A tryptophan on a helix lined with glutamates marks the site examined here on the YfcL family protein from Pistricoccus aurantiacus. The binder is a nanobody, and numbering runs sequentially along each chain shown. All structures are computed models, and whether a mutation strengthens, weakens or maintains binding is predicted computationally, not measured.

Target sequence: MSHPQRCEPIIRHVKISFQDTGDHDTMTDPLADRAAAIHEALRHMENHADEDQLFALGYLIPQVPLVMEMAEYEPENVEPEDFDALFAEWLEGTFAEDAMSPQDRGQILMLWLEACQLADAA

Starting nanobody: QVQLVESGGGVVQTGDSLMLSCTVSGHTPSIRVAGWFRQTPRKQREFVAAIYSGTGRTIYGNSVKGRFTVSRDNAKNMVYLRMNSLKPEDTAVYFCAVPSKLTLLPEKEELYDYWGQGTQVTVSS

In silico complex, binder last:
């Protein structure tokens, strides 16, 4: 996965090391890691986008960090796929609030699924 | 201003069914989940069920799983709790609630910002 060009993630990782045993616990955040991968995929898609895709990508890209800022979860009790589900809940509600046209909803959802597939391949 | 009003409570017999309704009104641009909680006089509030408005995903507390069904009607801004096979231990004041933030922790009452006044359900032996 190529590195994204954006501000630092709002999610932290904690690494703990122990002497003499060689063991260490690393605090991981599967939700944040998935979000970062999808955000990078979306930015990659934006760099290669046709003009008719720019609205939909511009709609999606800023919402990834917003969802992560809004989300309430426990990092030890989540899987990467939980981000995809959470974002889907957010999108469906946002489409309704914005009275989004069926055509725009379709384009946005298609690009979202493409980003998820790109993030899966990384 | 978000307002929630529960209805449908009452006195029923063990084994009966009952349906509670919750009307959610006011401006709700960020609300993505609604929850049902219940309270007895001697215990902390207990999570009953939750439903996500976007996808319709549902979550149930262990004590009601298989007996209760949460559902929604987004066009009417209504959330429902159908309670089957009622037991005396289901006797409580039932509340609907919504958070202001998106959550993967719908069972945590402290994340809910808007609460109804509650409706009494009493299940007789």
């Amino acid at each position: 996965m190529s590195h994204p060009q954006r501000c630092e993630p709002i999610i932290r990782h904690v690494k703990i090391s122990f002497q003499d045993t060689g063991d260490h616990d690393t605090m991981t955040d599967p939700l944040a890691d998935r979000a970062a991968a999808i955000h990078e995929a979306l930015r990659h898609m934006e760099n290669h986008a046709d003009e008719d895709q720019l609205f939909a990508l511009g709609y999606l890209i800023p919402q990834v960090p917003l969802v992560m800022e809004m989300a309430e979860y426990e990092p030890e009790n989540v899987e990467p796929e939980d981000f995809d589900a959470l974002f889907a809940e957010w999108l469906e509600g946002t489409f309704a609030e914005d009275a989004m046209s069926p055509q725009d909803r379709g384009q946005i959802l298609m690009l979202w699924l493409e980003a998820c597939q790109l993030a899966d391949a990384a | 201003q978000v307002q929630l009003v529960e209805s449908g409570g009452g006195v029923v017999q063990t084994g009966d069914s009952l349906m509670l309704s919750c009307t959610v009104s006011g401006h709700t641009p960020s609300i993505r989940v609604a929850g049902w909680f219940r309270q007895t006089p001697r215990k902390q509030r207990e999570f009953v069920a939750a439903i996500y408005s976007g996808t319709g995903r549902t979550i149930y507390g262990n004590s009601v799983k298989g007996r209760f069904t949460v559902s929604r009607d987004n066009a009417k801004n209504m959330v429902y709790l159908r309670m089957n096979s009622l037991k005396p231990e289901d006797t409580a004041v039932y509340f609907c609630a919504v958070p202001s933030k998106l959550t993967l922790l719908p069972e945590k009452e402290e994340l809910y910002d808007y609460w109804g006044q509650g409706t009494q359900v009493t299940v007789s032996s």

In the starting design, the first lead, Arg32 of CDR1 lies against the target's Trp90 and forms a salt bridge with its Glu97. CDR2 gathers around target Glu89. CDR3 rests leucines on target Leu86 and Trp90 and follows the acidic loop bearing Glu72 and Glu74. All mutations are in the nanobody.

With L104S, the design ranks far worse. Leu104 packs against the target's Leu31, Tyr73, Asp82 and Leu86, and its backbone hydrogen-bonds to that of Glu72. The serine variant has no reliable pose, probably because so small and polar a side chain cannot cover this largely nonpolar patch.

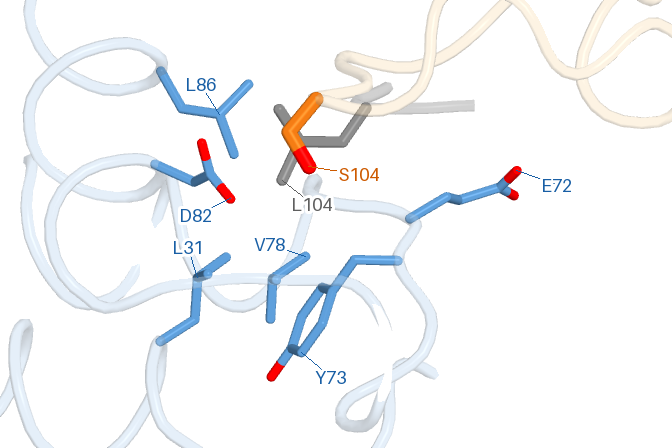
L104S, with the old side chain in gray, the new one in orange, and target residues including Tyr73, Asp82 and Leu86 in blue. These views use one predicted model apiece and draw its polar contacts as dashes; the description keeps to bonds found in a majority of the models.

Combining R32M, S53E, L102T and L105R makes the modelled interaction much weaker, and the pose becomes uncertain. Methionine cannot reproduce Arg32's hydrogen bond to target Thr94 or its salt bridge to Glu97. Threonine offers less surface than Leu102 to target Leu86 and Trp90, while Glu53 brings negative charge near target Glu89. Any of these could contribute.

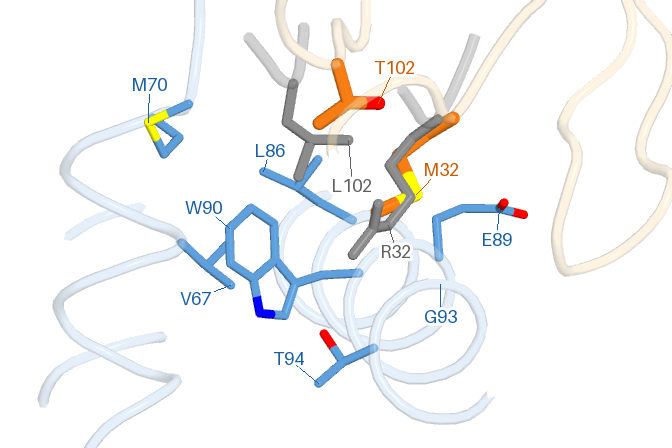
L102T and R32M near target Leu86, Trp90, Gly93 and Thr94.

R57Y, T103N and L104F together also rank far worse, with no dependable pose. In the current lead, Thr103 hydrogen-bonds to the backbone of target Glu72, and Arg57 only grazes target Glu89. Phenylalanine keeps position 104 hydrophobic but may fit poorly there, although its effect is not isolated.

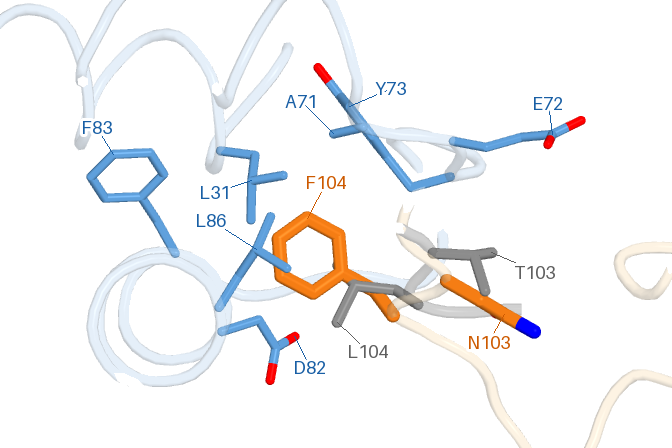
L104F and T103N beside target Glu72, Tyr73 and Leu86.

The modelled interaction weakens with S100M, L102Y, T103K and K108Q. Ser100 has no lasting contact to lose, but glutamine gives up Lys108's salt bridge to target Glu74, and tyrosine may crowd the space Leu102 occupies against target Leu86 and Trp90. Without a settled pose, these explanations remain tentative.

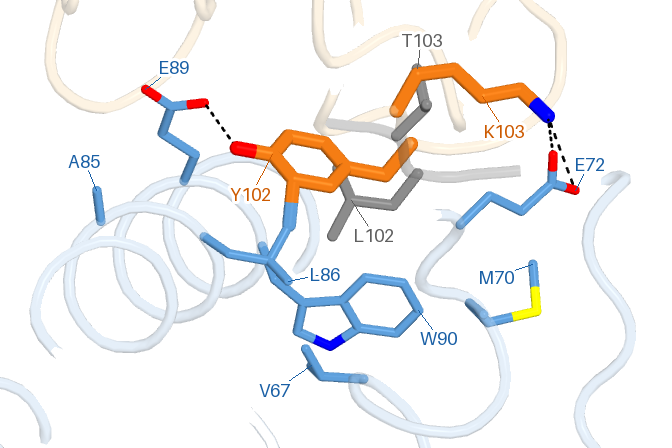
L102Y and T103K with target Met70, Glu72, Leu86 and Trp90.

A design carrying S30R, G54L, T55I and L105D ranks far below the current lead and cannot be placed reliably. Gly54 and Thr55 both hydrogen-bond to target Glu89, and isoleucine lacks threonine's hydroxyl. Aspartate puts a negative charge where Leu105 rests on target Tyr73 and Glu74, which may add repulsion.

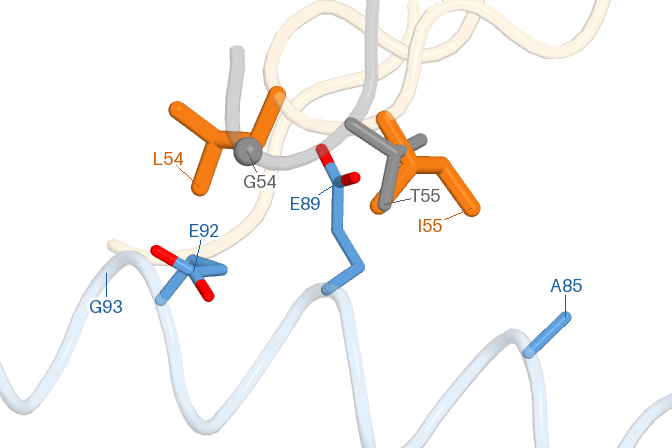
T55I and G54L next to target Glu89, Glu92 and Gly93.

P29S, G54L, P99A and K108T give a design that ranks worse, its pose again unresolved. The two prolines contribute little direct contact, though they may shape their loops. Leucine could disturb the backbone hydrogen bond from Gly54 to target Glu89, and threonine cannot keep Lys108's salt bridge.

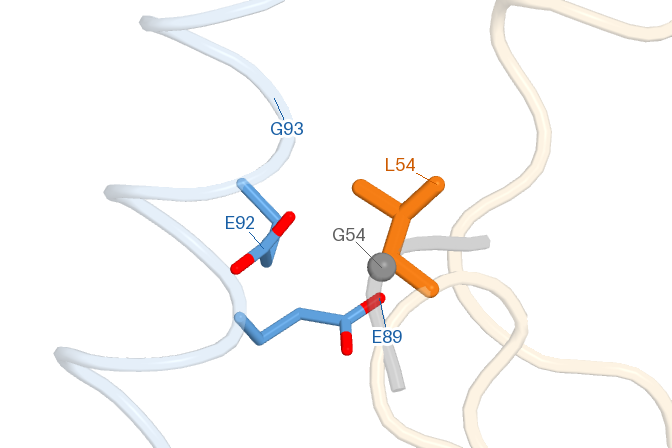
G54L beside target Glu89, Glu92 and Gly93.

With S30K, G54Q and L102Y, the modelled interaction is weaker and no clear pose emerges. Ser30 only brushes target Glu97, so a lysine might offer a charge partner there. Any such benefit may be outweighed by the added bulk at position 54, beside target Glu89, and at position 102, beside target Trp90.

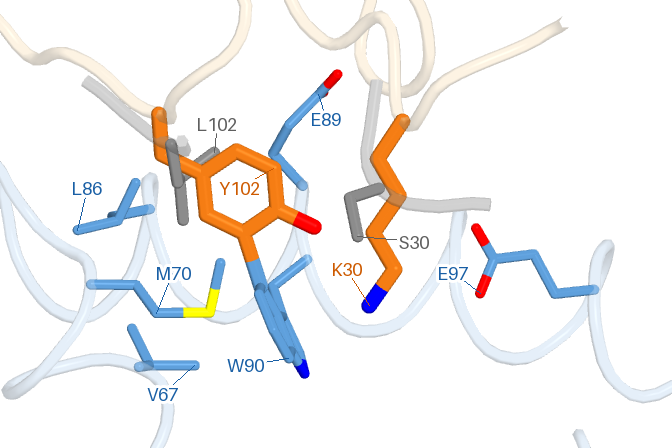
L102Y and S30K with target Leu86, Trp90 and Glu97.

The combination S53D, K101L and L105F ranks far worse. It removes Lys101's salt bridge to target Glu72, adds an acid near target Glu89 and enlarges the side chain lying on target Tyr73. The pose is too uncertain to interpret, but both charge changes seem ill suited to an acidic surface.

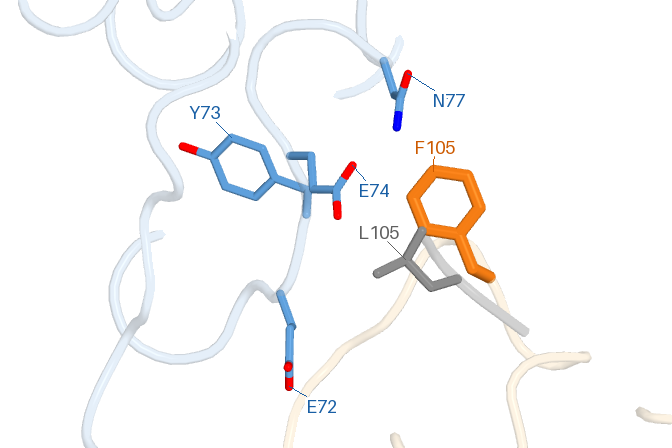
L105F near target Glu72, Tyr73, Glu74 and Asn77.

S100L, K101R and L105Q make the modelled interaction stronger, and this design becomes the current lead. Arg101 retains the salt bridge to target Glu72, packs on Met70 and Glu72, and hydrogen-bonds to the backbone of Glu69 and Ala71. Its guanidinium group can address more oxygens than lysine's amine, a plausible but unisolated source of the gain. Leu100 only skims target Met70, and Gln105 gives up the leucine's packing. Nearby, Leu102 gains a backbone hydrogen bond with target Met70, while Thr103 and Leu104 lose theirs to Glu72 and Leu104 leaves Tyr73.

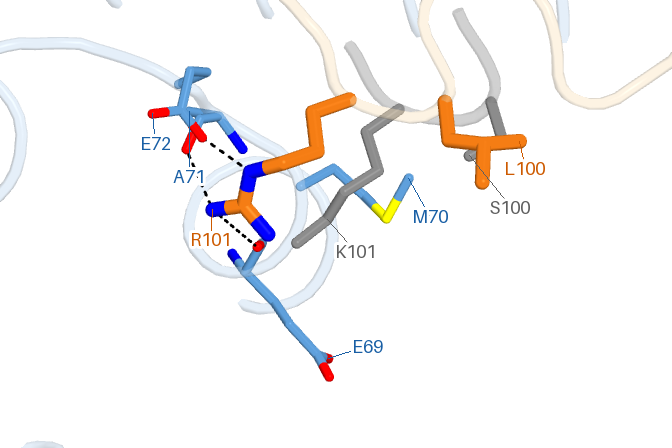
K101R and S100L with target Glu69, Met70, Ala71 and Glu72.

On that background, L104H ranks better and is carried forward. Histidine preserves the leucine's packing on target Asp82 and Leu86, extends it to Val78 and hydrogen-bonds to the backbone of Asn77. Unlike serine, it appears to supply a polar group while still covering the patch.

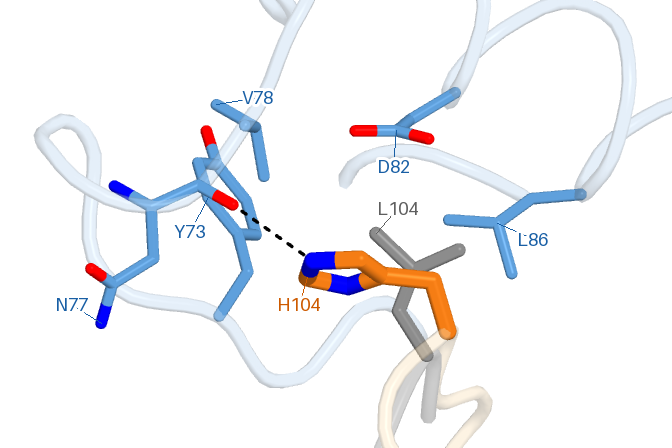
L104H among target Asn77, Val78, Asp82 and Leu86.

Introducing P29V, H104L and K108R weakens the modelled interaction. Lys108 in the current lead only just reaches target Asn77, whereas arginine forms a salt bridge with target Glu74. Val29, like proline, makes marginal contact with target Glu97. Leucine surrenders the histidine's contacts with target Asn77 and Val78, a loss the salt bridge may not offset.

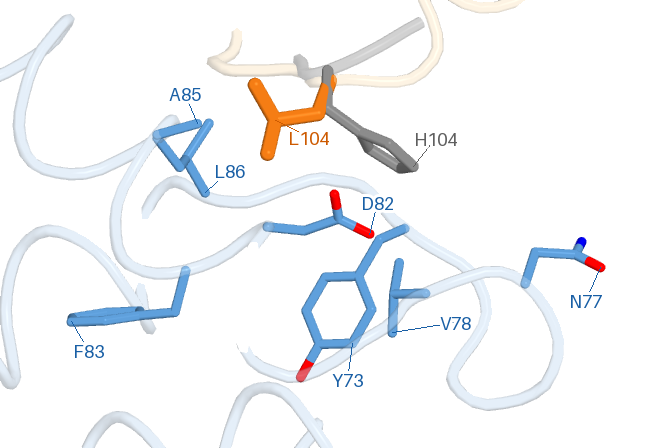
H104L with target Asn77, Val78, Asp82 and Leu86.

The design with T55I, R101S and Q105Y ranks far worse and has no trustworthy pose. Serine is uncharged and too short to reproduce Arg101's network along target Glu69 to Glu72, and isoleucine removes the Thr55 hydroxyl beside target Glu89. Gln105 has little contact to lose, so the other mutations are the likelier causes.

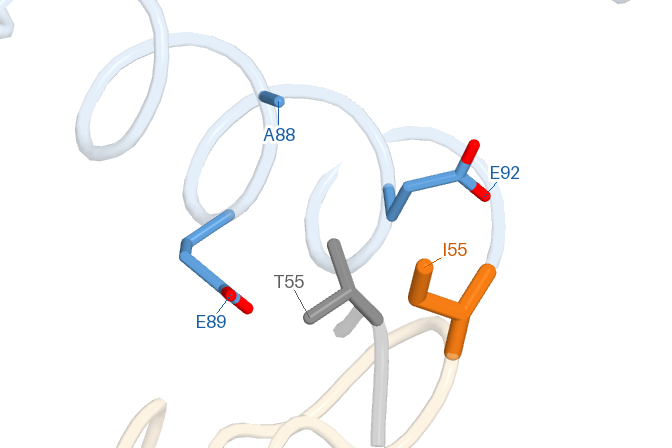
T55I, laid onto the earlier design's pose, near target Ala88, Glu89 and Glu92.

T55Y, R57K and H104V leave the modelled interaction much weaker. Tyr55 keeps threonine's packing and backbone hydrogen bond but trades the other bond to target Glu89 for one to Glu92. Lys57, like arginine, hardly meets the target. Val104 holds target Asp82 and Leu86 but loses Asn77 and Val78. Meanwhile Thr103 regains its bond to target Glu72, and Gln105 engages target Tyr73 and Glu74, so the contacts do not fully explain so large a drop.

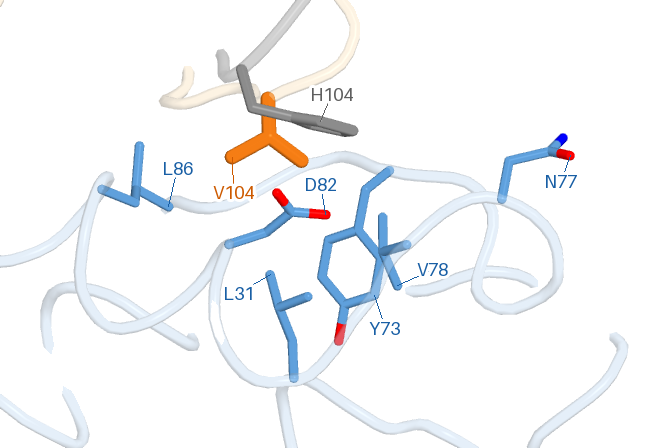
H104V with target Asn77, Val78, Asp82 and Leu86.

S30G alone ranks far worse. In the current lead, Ser30 rests against target Trp90. Glycine removes that side chain and may loosen CDR1, but the variant's pose is too uncertain to show what happens.

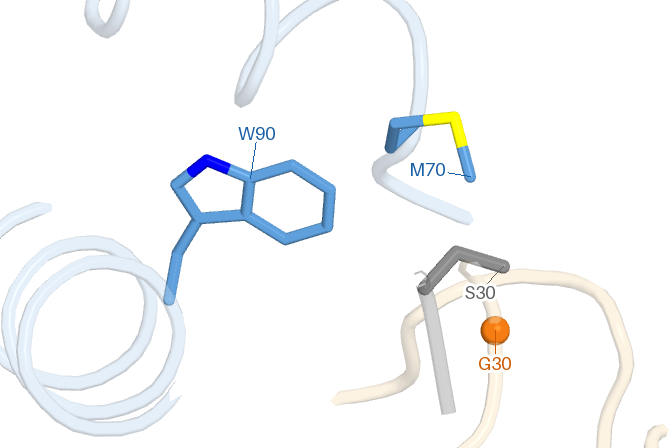
S30G, laid onto the earlier design's pose, beside target Met70 and Trp90.

Y52E sharply weakens the modelled interaction and leaves no credible pose. Tyr52 packs against target Glu89. Replacing its ring with a carboxylate probably both removes that packing and sets like charges against each other.

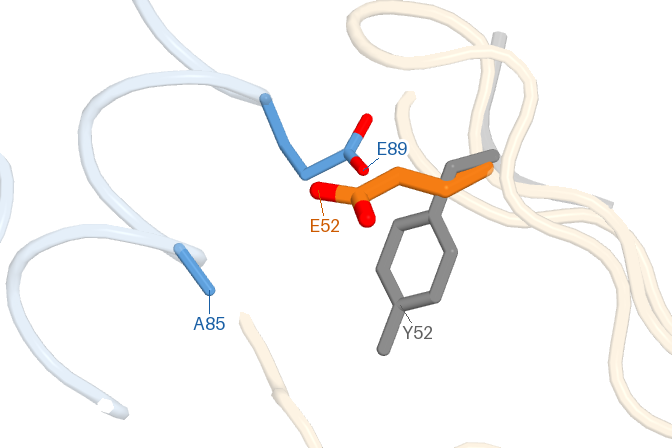
Y52E, laid onto the earlier design's pose, near target Ala85 and Glu89.

Together, S30R, G54P, R101H and K108Q rank far worse, with the pose undetermined. Gly54 and Lys108 touch the target only lightly in the current lead, though proline could distort CDR2. Histidine lacks Arg101's reach and dependable charge at target Glu72, and arginine may be too large where Ser30 meets target Trp90.

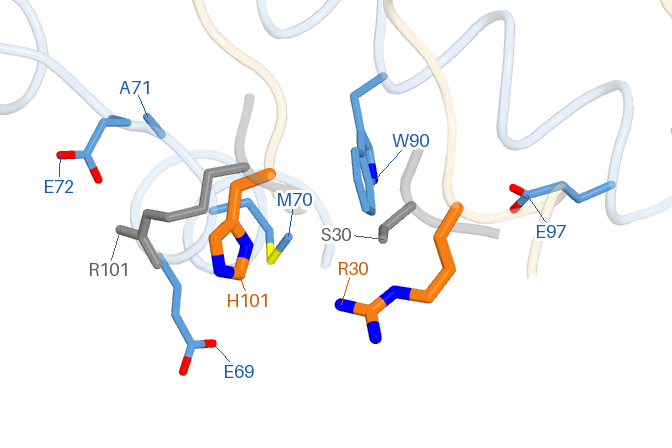
R101H and S30R, laid onto the earlier design's pose, with target Glu69, Glu72, Trp90 and Glu97.

With P29V, S30G, H104L and K108R, the design ranks far better and becomes the current lead. Val29 now packs on target Glu97, and Gly30 exchanges serine's contact with Trp90 for a backbone hydrogen bond to Glu97. Leu104 loses target Asn77 and Val78 but covers Ala85 as well as Asp82 and Leu86. Arg108 pairs with target Glu74, and Thr55 slips off target Ala88. S30G ranks far worse alone, and the other three rank worse without it, so the gain depends on the combination. Glycine may let a valine-containing CDR1 settle against target Glu97.

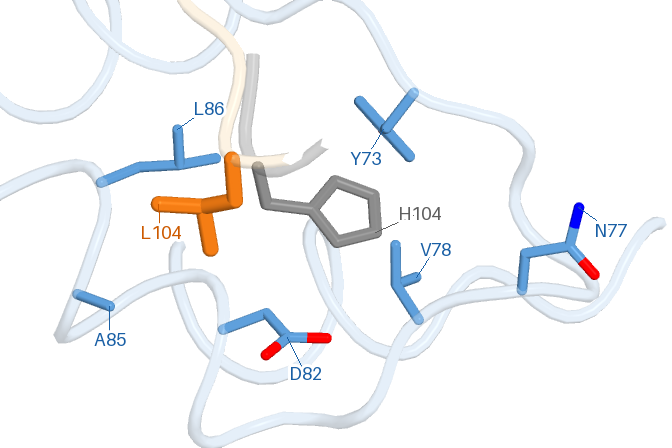
H104L with target Val78, Asp82, Ala85 and Leu86.

L102N makes the modelled interaction far weaker. Asparagine keeps the backbone hydrogen bonds to target Met70 and Glu72 and touches Leu86, but loses the leucine's packing on Val67, Met70 and Trp90. Leu104 also loses target Ala85. Since the backbone bonds survive, the loss probably reflects a polar amide in a hydrophobic pocket.

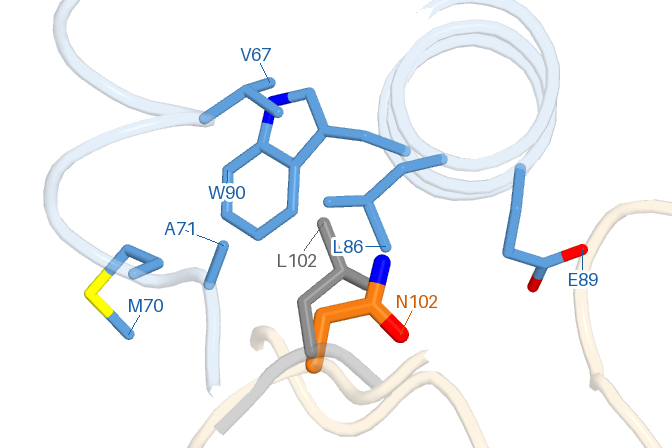
L102N among target Val67, Met70, Leu86 and Trp90.

The best design overall carries P29V, S30G, S100L, K101R, L105Q and K108R, with position 104 back at leucine. It ranks far better than the start, and its interface is predicted with confidence.

Final nanobody: QVQLVESGGGVVQTGDSLMLSCTVSGHTVGIRVAGWFRQTPRKQREFVAAIYSGTGRTIYGNSVKGRFTVSRDNAKNMVYLRMNSLKPEDTAVYFCAVPLRLTLQPEREELYDYWGQGTQVTVSS

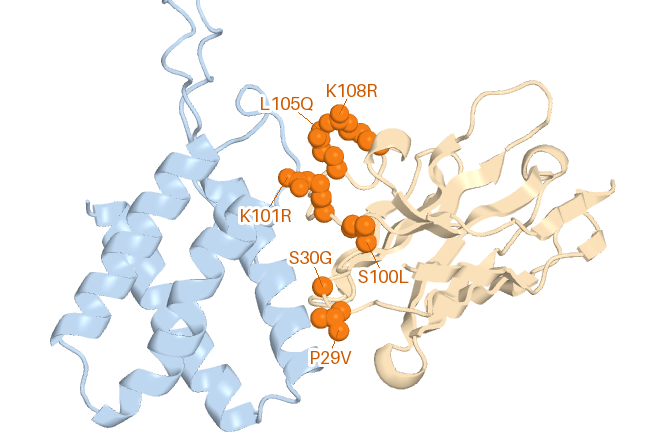
The whole final complex, with the target in pale blue, the nanobody in pale orange and side chains that differ from the start as orange spheres.

The predictions favor a binder that covers this target's hydrophobic center and meets the surrounding glutamates with positive charges and hydrogen bonds. Position 102 favors leucine against target Val67, Met70 and Trp90. Position 104 favors a substantial side chain over target Asp82 and Leu86, either leucine or histidine depending on context. Arginines at 32, 57, 101 and 108 pair with target Glu97, Glu89, Glu72 and Glu74, respectively, though none is tested by a single mutation. Tyr52 and Thr55 supply a ring and a hydroxyl for target Glu89, and Gly30 is favored only in company with Val29, Leu104 and Arg108. The predictions argue against an acid at 52, asparagine at 102 and serine at 104 and, less directly, against bulk at 54 or losing the positive charge at 101.